Student: The target is a HEAT repeat protein from Saccharothrix, possibly just one domain of it: MLADIRTGDPQVANQALLELTYDDPDGDWVEPILLEHLAPKYDVRLRLLATTCLGHLARIHGKITRGTVVPTLRTLLSDPVVGGTAQDALDDIDQFAPAEPRARP

The starting design is a 91-residue minibinder: SKKEKERKKLEEKLLKVFLAEQKILYGLKRKYFKKAREEGDEKAKIKAEILMSASDYLTDLYVFAMLKQLEEVVDEITKKAKEVVSFVLNN

This is the structural model for those sequences.
Amino acid sequence: MLADIRTGDPQVANQALLELTYDDPDGDWVEPILLEHLAPKYDVRLRLLATTCLGHLARIHGKITRGTVVPTLRTLLSDPVVGGTAQDALDDIDQFAPAEPRARP
Amino acid sequence: SKKEKERKKLEEKLLKVFLAEQKILYGLKRKYFKKAREEGDEKAKIKAEILMSASDYLTDLYVFAMLKQLEEVVDEITKKAKEVVSFVLNN
Repeated sequence: MLADIRTGDPQVANQALLELTYDDPDGDWVEPILLEHLAPKYDVRLRLLATTCLGHLARIHGKITRGTVVPTLRTLLSDPVVGGTAQDALDDIDQFAPAEPRARP
Repeated sequence: SKKEKERKKLEEKLLKVFLAEQKILYGLKRKYFKKAREEGDEKAKIKAEILMSASDYLTDLYVFAMLKQLEEVVDEITKKAKEVVSFVLNN
């Protein structure tokens, strides 16, 4: 999994990121790996999947490091390609890993 | 390089279709989760969960098609997205 991610080849790195996100029980360990792959130096396809996976991670574990992840995603909102996906991830974080437990719906 | 050109063309097509359909699914998912929270609407919550499941499926199809170079998945992404959207809008 990590070796495929390090290649930077979206075909193999995307599959590895998705598998890591869904299968690894330690979300705290996966989170910084996903955050790293948001950087502009990575292929946009890899950035898009890493962004999507941050939303998935929050949903799967019910928690995420909001103090780091939310500001990072917000910096991406103005990006013409990734911004929509960043908003989607923020929506998932708000829904599944809110800062405070929601009162009755 | 002919093989690489065909690979790149398919990858661009997959990305465009995937992003377009995901934008639609996430937009509706956001609306229905909001309605569920603000109005206590259990039916809206179920619709949002259906959309979420479909979005996960489309992500898996997209990643798989990129790995295996399966052009036929482009149509499946579009077809599945339309089916789910039609279902939640009509129920």

Where do they meet?

Tutor: The binder's first two helices lie across a mostly helical surface. Target Gln11 and Arg45 mark one end, Leu18, Leu48 and Leu49 form a hydrophobic middle, and Arg59, Asp88, Asp91, Asp92, Gln95 and Phe96 lie beyond. All structures and binding effects here are computed, not measured. Each round edits the baseline, the best binder so far.

Student: What happens with Glu11 to Ile and Glu38 to Leu, in the first helix?

Tutor: The design ranks far worse, with no reliable pose. Glu11 hydrogen-bonds to target Gln11 and forms a salt bridge with target Arg45, and isoleucine can do neither. Glu38 has no steady contact, but its edit may also matter.

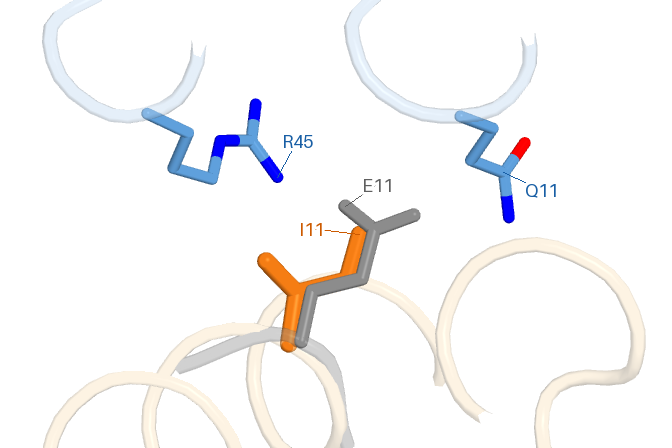
Glu11 to Ile near Gln11 and Arg45, with the old side chain gray, the new one orange and target residues blue. Only one of the repeated predictions is pictured each time, with dashes for its possible hydrogen bonds; the text follows the consensus of the predictions, so the two can differ.

Student: And Phe33 to Arg with Arg37 to Lys, further along that helix?

Tutor: Predicted binding is much weaker, and the placement becomes uncertain. Phe33 rests against target Gln95 and Phe96, packing that a charged arginine probably reproduces poorly. Arg37 hydrogen-bonds to that same glutamine, so either edit could be responsible.

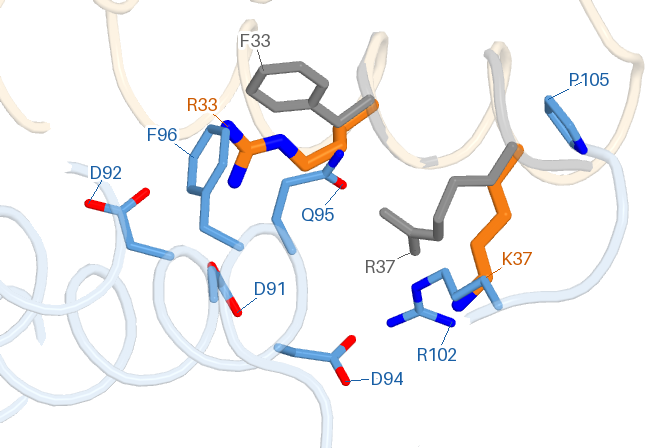
Phe33 to Arg and Arg37 to Lys near target Gln95, Phe96 and Arg102.

Student: What about Glu49 to Leu in the second helix?

Tutor: It ranks far worse, without a dependable pose. Glu49 has no steady partner on the target, so the contacts don't explain this.

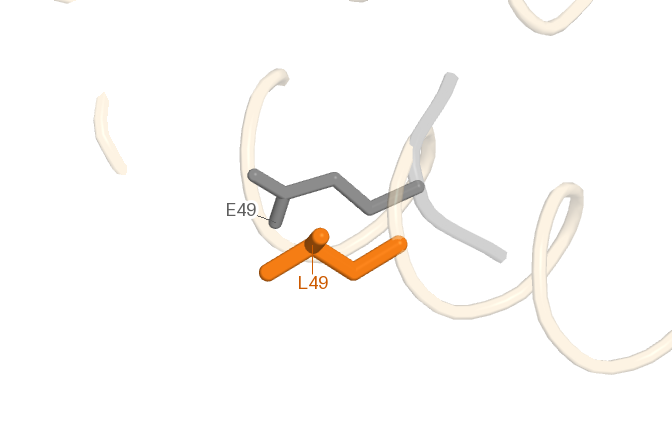
Glu49 to Leu, with no target residue close enough to draw.

Student: And Lys45 to Glu, one turn earlier?

Tutor: The modelled interaction gets much weaker, and the docking is unsettled. Lys45 also lacks a steady contact. Reversing its charge might disturb the binder's own electrostatics, but that is conjecture.

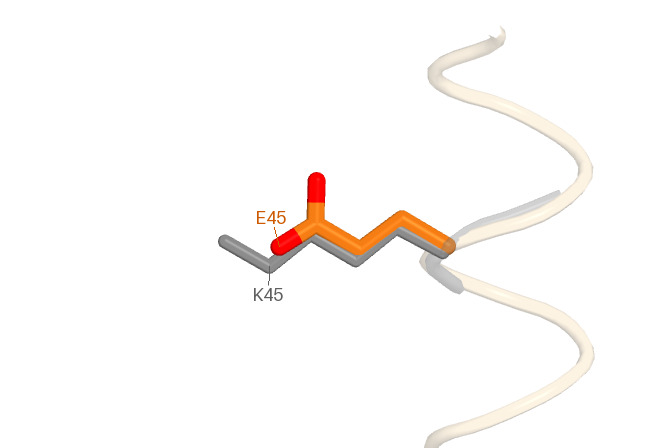
Lys45 to Glu, with no target residue within drawing range.

Student: How do Thr59 to Val and Phe64 to Arg fare, in the same helix?

Tutor: They rank far worse, with no trustworthy pose. Thr59 packs against target Leu18, and valine keeps its shape but loses the hydroxyl. Phe64 has no steady target contact, though replacing its ring with a charge could upset the binder's fold.

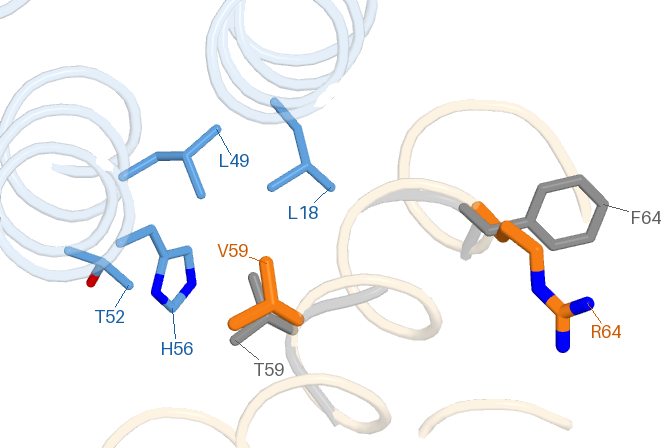
Thr59 to Val and Phe64 to Arg, with target Leu18, Leu49, Thr52 and His56.

Student: What does Arg37 to Lys do alone?

Tutor: The design is predicted to bind far more weakly, in no clear orientation. Arg37 hydrogen-bonds to target Gln95 and lies against target Arg102 despite their like charges. Lysine keeps the charge, so arginine's flat guanidinium group probably matters. This edit could account for the earlier result with Phe33 to Arg.

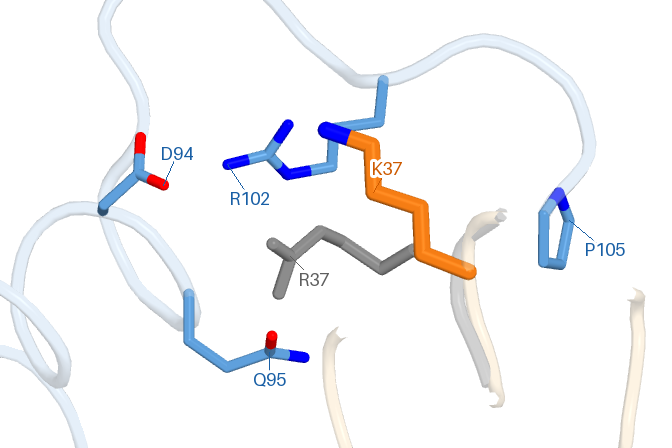
Arg37 to Lys near target Gln95 and Arg102.

Student: What about Arg7 to Glu in the first helix, with Ser86 to Asp in the third?

Tutor: The ranking is about the same, so the baseline stays. Arg7's hydrogen bond to target Gln11 disappears, while binder Leu67 now packs against that residue, perhaps compensating. Position 86 has no steady contact either way.

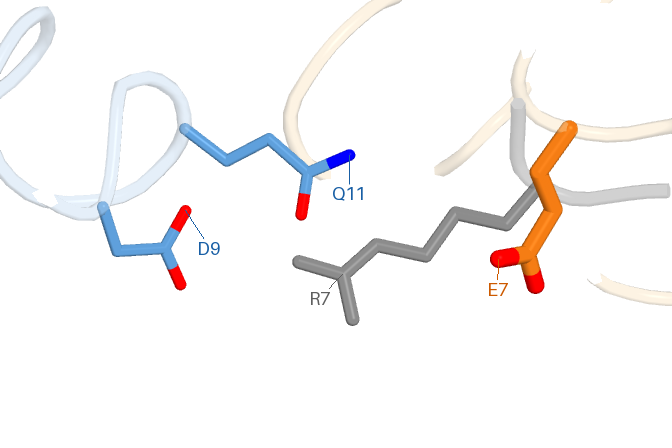
Arg7 to Glu near target Asp9 and Gln11.

Student: And Lys29 to Asn with Asp56 to Tyr?

Tutor: The modelled interaction gets far weaker and loses its defined pose. Lys29, in the first helix, forms a salt bridge with target Asp92, as Asp56, in the second, does with target Arg59. Neutral replacements can keep neither, though their separate costs are unknown.

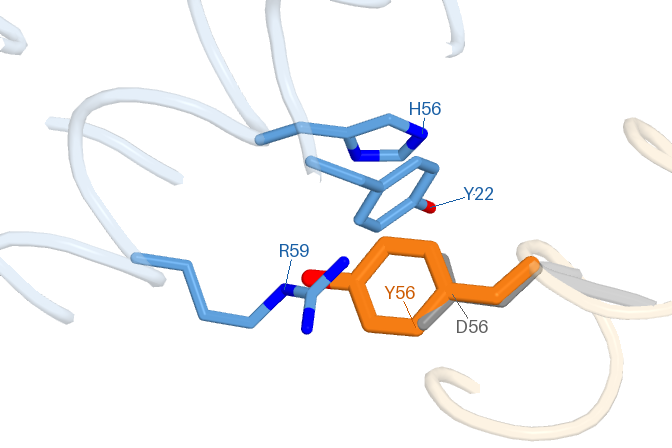
Asp56 to Tyr near target Tyr22, His56 and Arg59.

Student: What comes of Glu11 to Tyr alone?

Tutor: It ranks far worse, with uncertain placement. Tyrosine can hydrogen-bond, but it is bulky and cannot replace the salt bridge to target Arg45. Together with the isoleucine round, this suggests position 11 needs its negative charge.

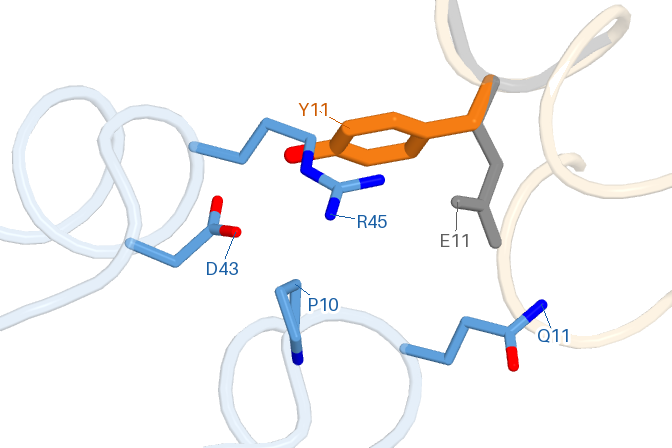
Glu11 to Tyr near target Pro10, Gln11, Asp43 and Arg45.

Student: What about Leu10 to Phe, Asp41 to Ser and Met66 to Ile?

Tutor: This design is predicted to bind far more tightly and becomes the baseline. In the second helix, Met66 packs on target Arg45 and makes a backbone hydrogen bond to target Gln11. Ile66 instead packs against both, plus target Pro10. Binder Tyr62 also settles against that arginine and hydrogen-bonds to its backbone. Position 10, in the first helix, and position 41, in a loop, make no steady contacts, but no single edit can take the credit.

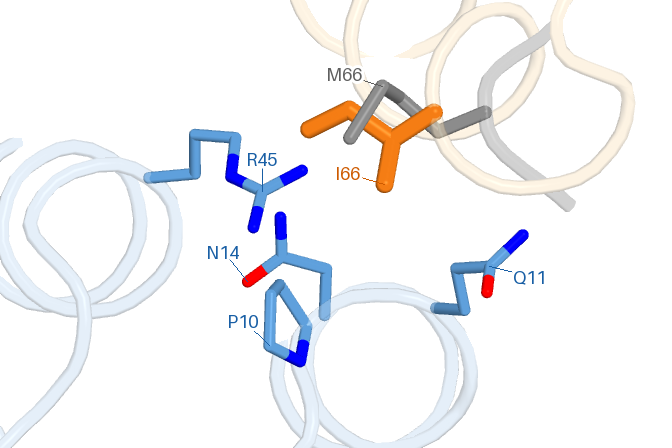
Met66 to Ile near target Pro10, Gln11, Asn14 and Arg45.

Student: And Glu11 to Leu with Asp56 to Ser?

Tutor: They rank far worse, leaving no reliable pose. The binder gives up the carboxylates that pair with target Arg45 and Arg59. Leucine might imitate Glu11's packing against the former, but it cannot supply the charge.

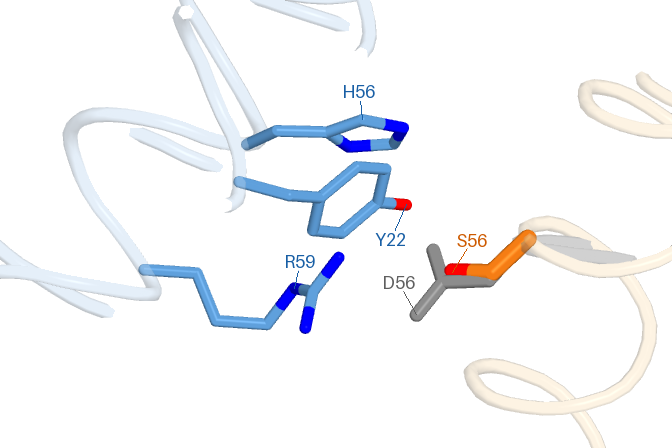
Asp56 to Ser near target Tyr22, His56 and Arg59.

Student: What about Tyr62 to Ile and Ile66 to Val?

Tutor: Predicted binding is much weaker, and the arrangement is in doubt. Isoleucine lacks Tyr62's hydroxyl, the likely link to the backbone of target Arg45. Valine offers less surface to target Pro10, Gln11 and Arg45. Shrinking both side chains probably leaves this patch underfilled.

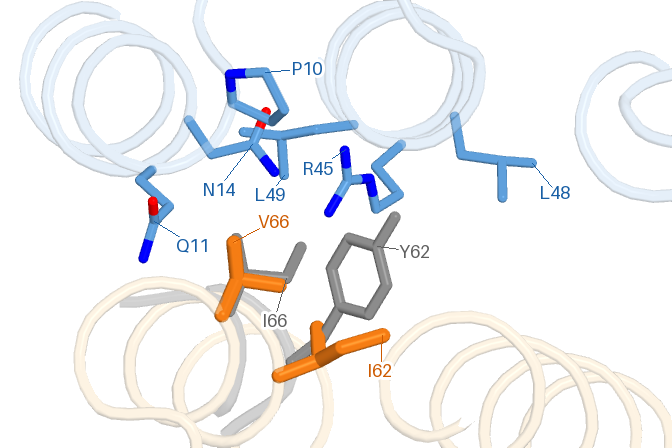
Tyr62 to Ile and Ile66 to Val near target Pro10, Gln11, Arg45 and Leu48.

Student: How do Arg30 to His and Asp56 to Trp do?

Tutor: The design ranks far worse, with no settled docking. Arg30, in the first helix, packs against target Asp91 and forms a salt bridge with it, which the shorter, mostly neutral histidine is unlikely to keep. Tryptophan removes the charge facing target Arg59. Every Asp56 replacement so far accompanies a large loss, though always alongside another edit.

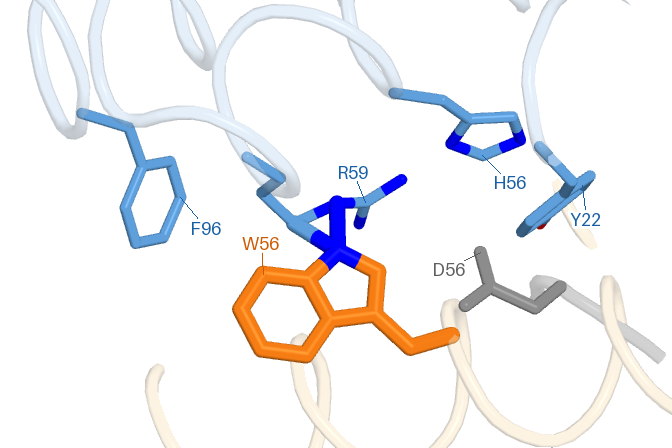
Asp56 to Trp near target Tyr22, His56, Arg59 and Phe96.

Student: And Lys9 to Glu, with Ile66 back to Met?

Tutor: The modelled interaction gets stronger, making this the baseline. Met66 keeps isoleucine's packing partners, and position 9, in the first helix, has no steady contact before or after. Elsewhere, Arg7 gains a salt bridge to target Asp9, Leu15 packs on target Arg45 and Leu67 on target Val12, while Tyr62 loses its packing on the arginine. Either edit could drive this adjustment, but Ile66 is evidently dispensable here.

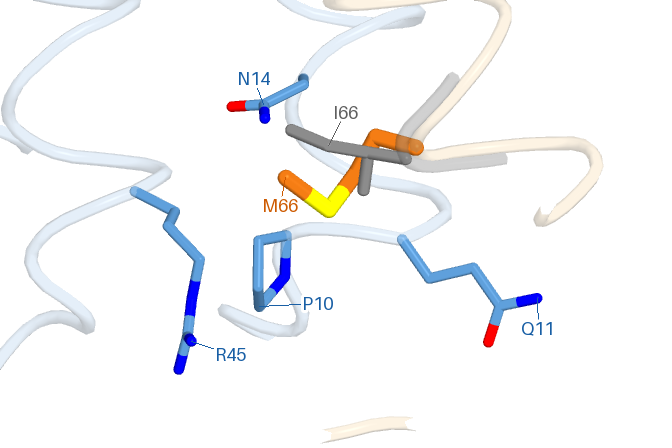
Ile66 to Met near target Pro10, Gln11, Asn14 and Arg45.

Student: What about Lys8 to Glu, next door?

Tutor: It ranks better and is carried forward. Lys8 only grazes target Arg45, whereas Glu8 forms a salt bridge with it alongside Glu11. Exchanging a like charge for an opposite one probably explains the gain.

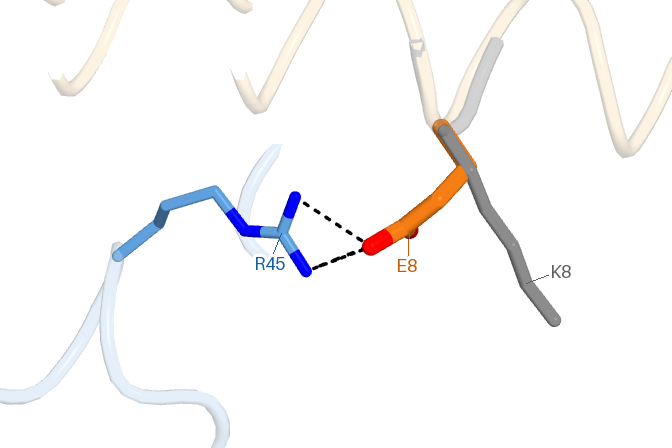
Lys8 to Glu beside target Arg45.

Student: And Leu15 to Lys, Thr59 to Tyr and Leu67 to Tyr?

Tutor: The design is predicted to bind much more weakly, with no dependable pose. Leu15 packs on target Arg45, where lysine would bring a like charge. Tyrosines could crowd the places where Thr59 meets target Leu18 and Leu67 meets target Val12. Any of these may contribute.

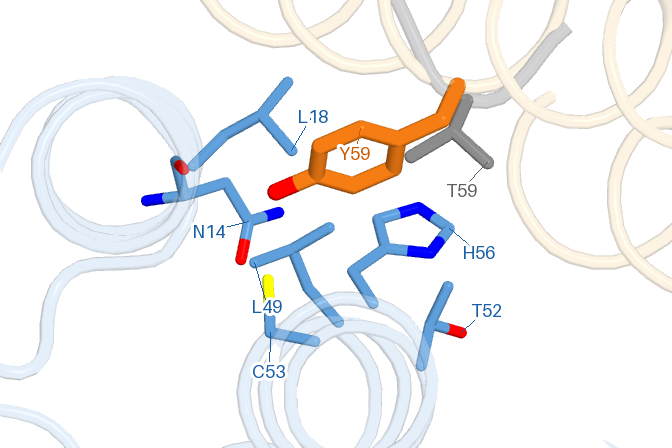
Thr59 to Tyr near target Asn14, Leu18, Leu49 and Thr52.

Student: What happens with Met66 to Phe and Val74 to Pro?

Tutor: They rank far worse, and the placement is unresolved. A rigid ring may not fit where Met66 meets target Pro10, Gln11 and Arg45. Val74 has no steady target contact, but proline could distort the third helix, so phenylalanine is not necessarily the cause.

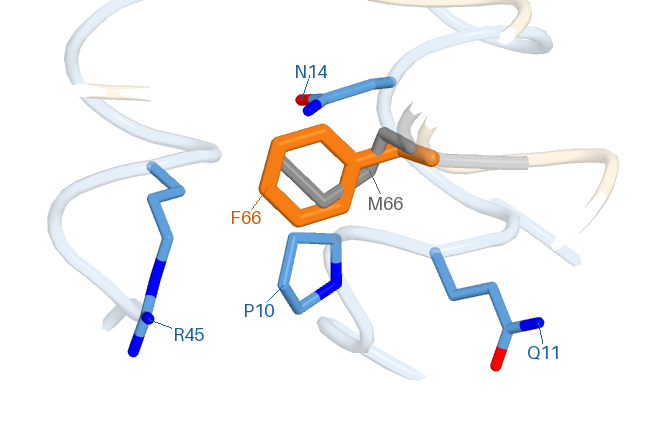
Met66 to Phe near target Pro10, Gln11, Asn14 and Arg45.

Student: And Ala65 to Gly in the second helix, with Lys80 to Ile in the third?

Tutor: The modelled interaction gets weaker. Neither position has a steady target contact, yet the salt bridges from Arg7 to target Asp9 and from Glu8 to target Arg45 disappear. Glu11 trades its packing on that arginine for a hydrogen bond to target Gln11. Glycine may loosen its helix, though the edits aren't separated.

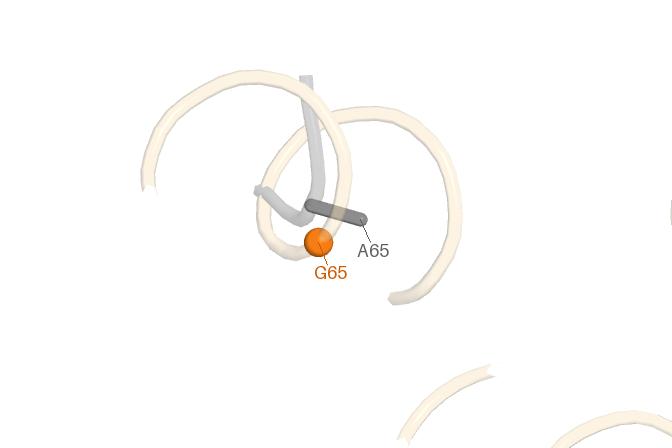
Ala65 to Gly, with no target residue near enough to show.

Student: What does Arg7 to Glu do alone on this baseline?

Tutor: It ranks worse. Arg7 now has a salt bridge to target Asp9 as well as its hydrogen bond to target Gln11, and glutamate keeps neither. When this edit made little difference alongside Ser86 to Asp, there was no such bridge to lose, which may explain the contrast.

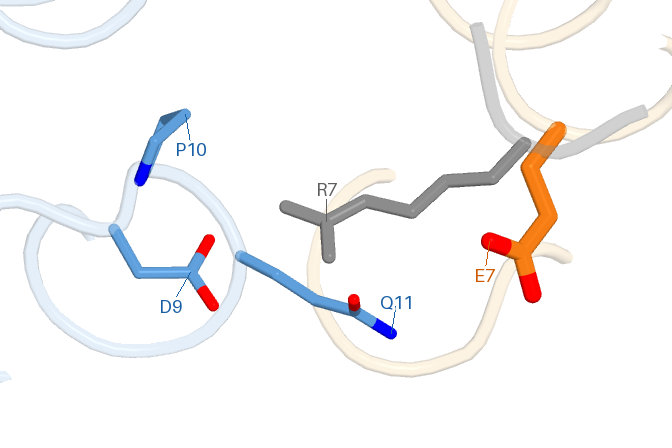
Arg7 to Glu near target Asp9, Pro10 and Gln11.

Student: Which design comes out best?

Tutor: The one from the Lys8 to Glu round, which also carries Lys9 to Glu, Leu10 to Phe and Asp41 to Ser. It ranks far better than the start and has a confidently predicted interface: SKKEKEREEFEEKLLKVFLAEQKILYGLKRKYFKKAREEGSEKAKIKAEILMSASDYLTDLYVFAMLKQLEEVVDEITKKAKEVVSFVLNN

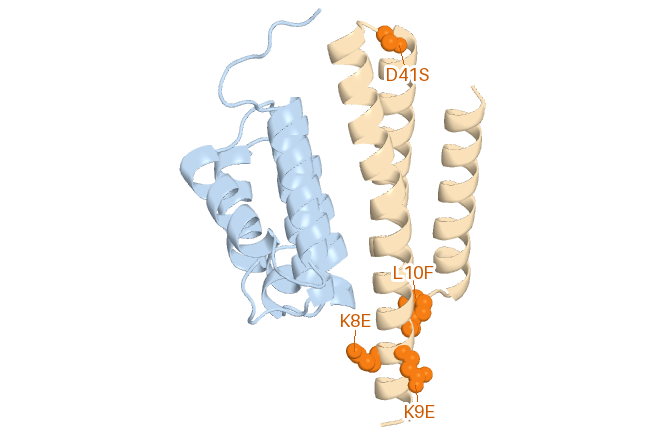
The final complex, with the target pale blue, the binder pale orange and side chains that differ from the start as orange spheres.

Student: So what does this target want from a binder?

Tutor: The predictions favor glutamates at binder positions 8 and 11 around target Arg45, Arg7 facing target Asp9 and Gln11, and arginine rather than lysine at 37, beside target Gln95. Single edits support each of these.

Combined edits suggest, less firmly, keeping Asp56 opposite target Arg59, Lys29 and Arg30 opposite the target's aspartates, and Tyr62 by the backbone of target Arg45. Packing comes from Leu15, Phe33, a compact Thr59, Leu67, and methionine or isoleucine at 66. Phe18, Leu19 and Val63 cover the target's leucines and Tyr26 hydrogen-bonds to target Asp92, although these go untested.

The predictions argue against removing paired charges, putting positive charge beside target Arg45 and, tentatively, adding bulky rings at packed sites or glycine or proline in helices. Even binder Lys45 and Glu49, which lack steady target contacts, appear best left as they are.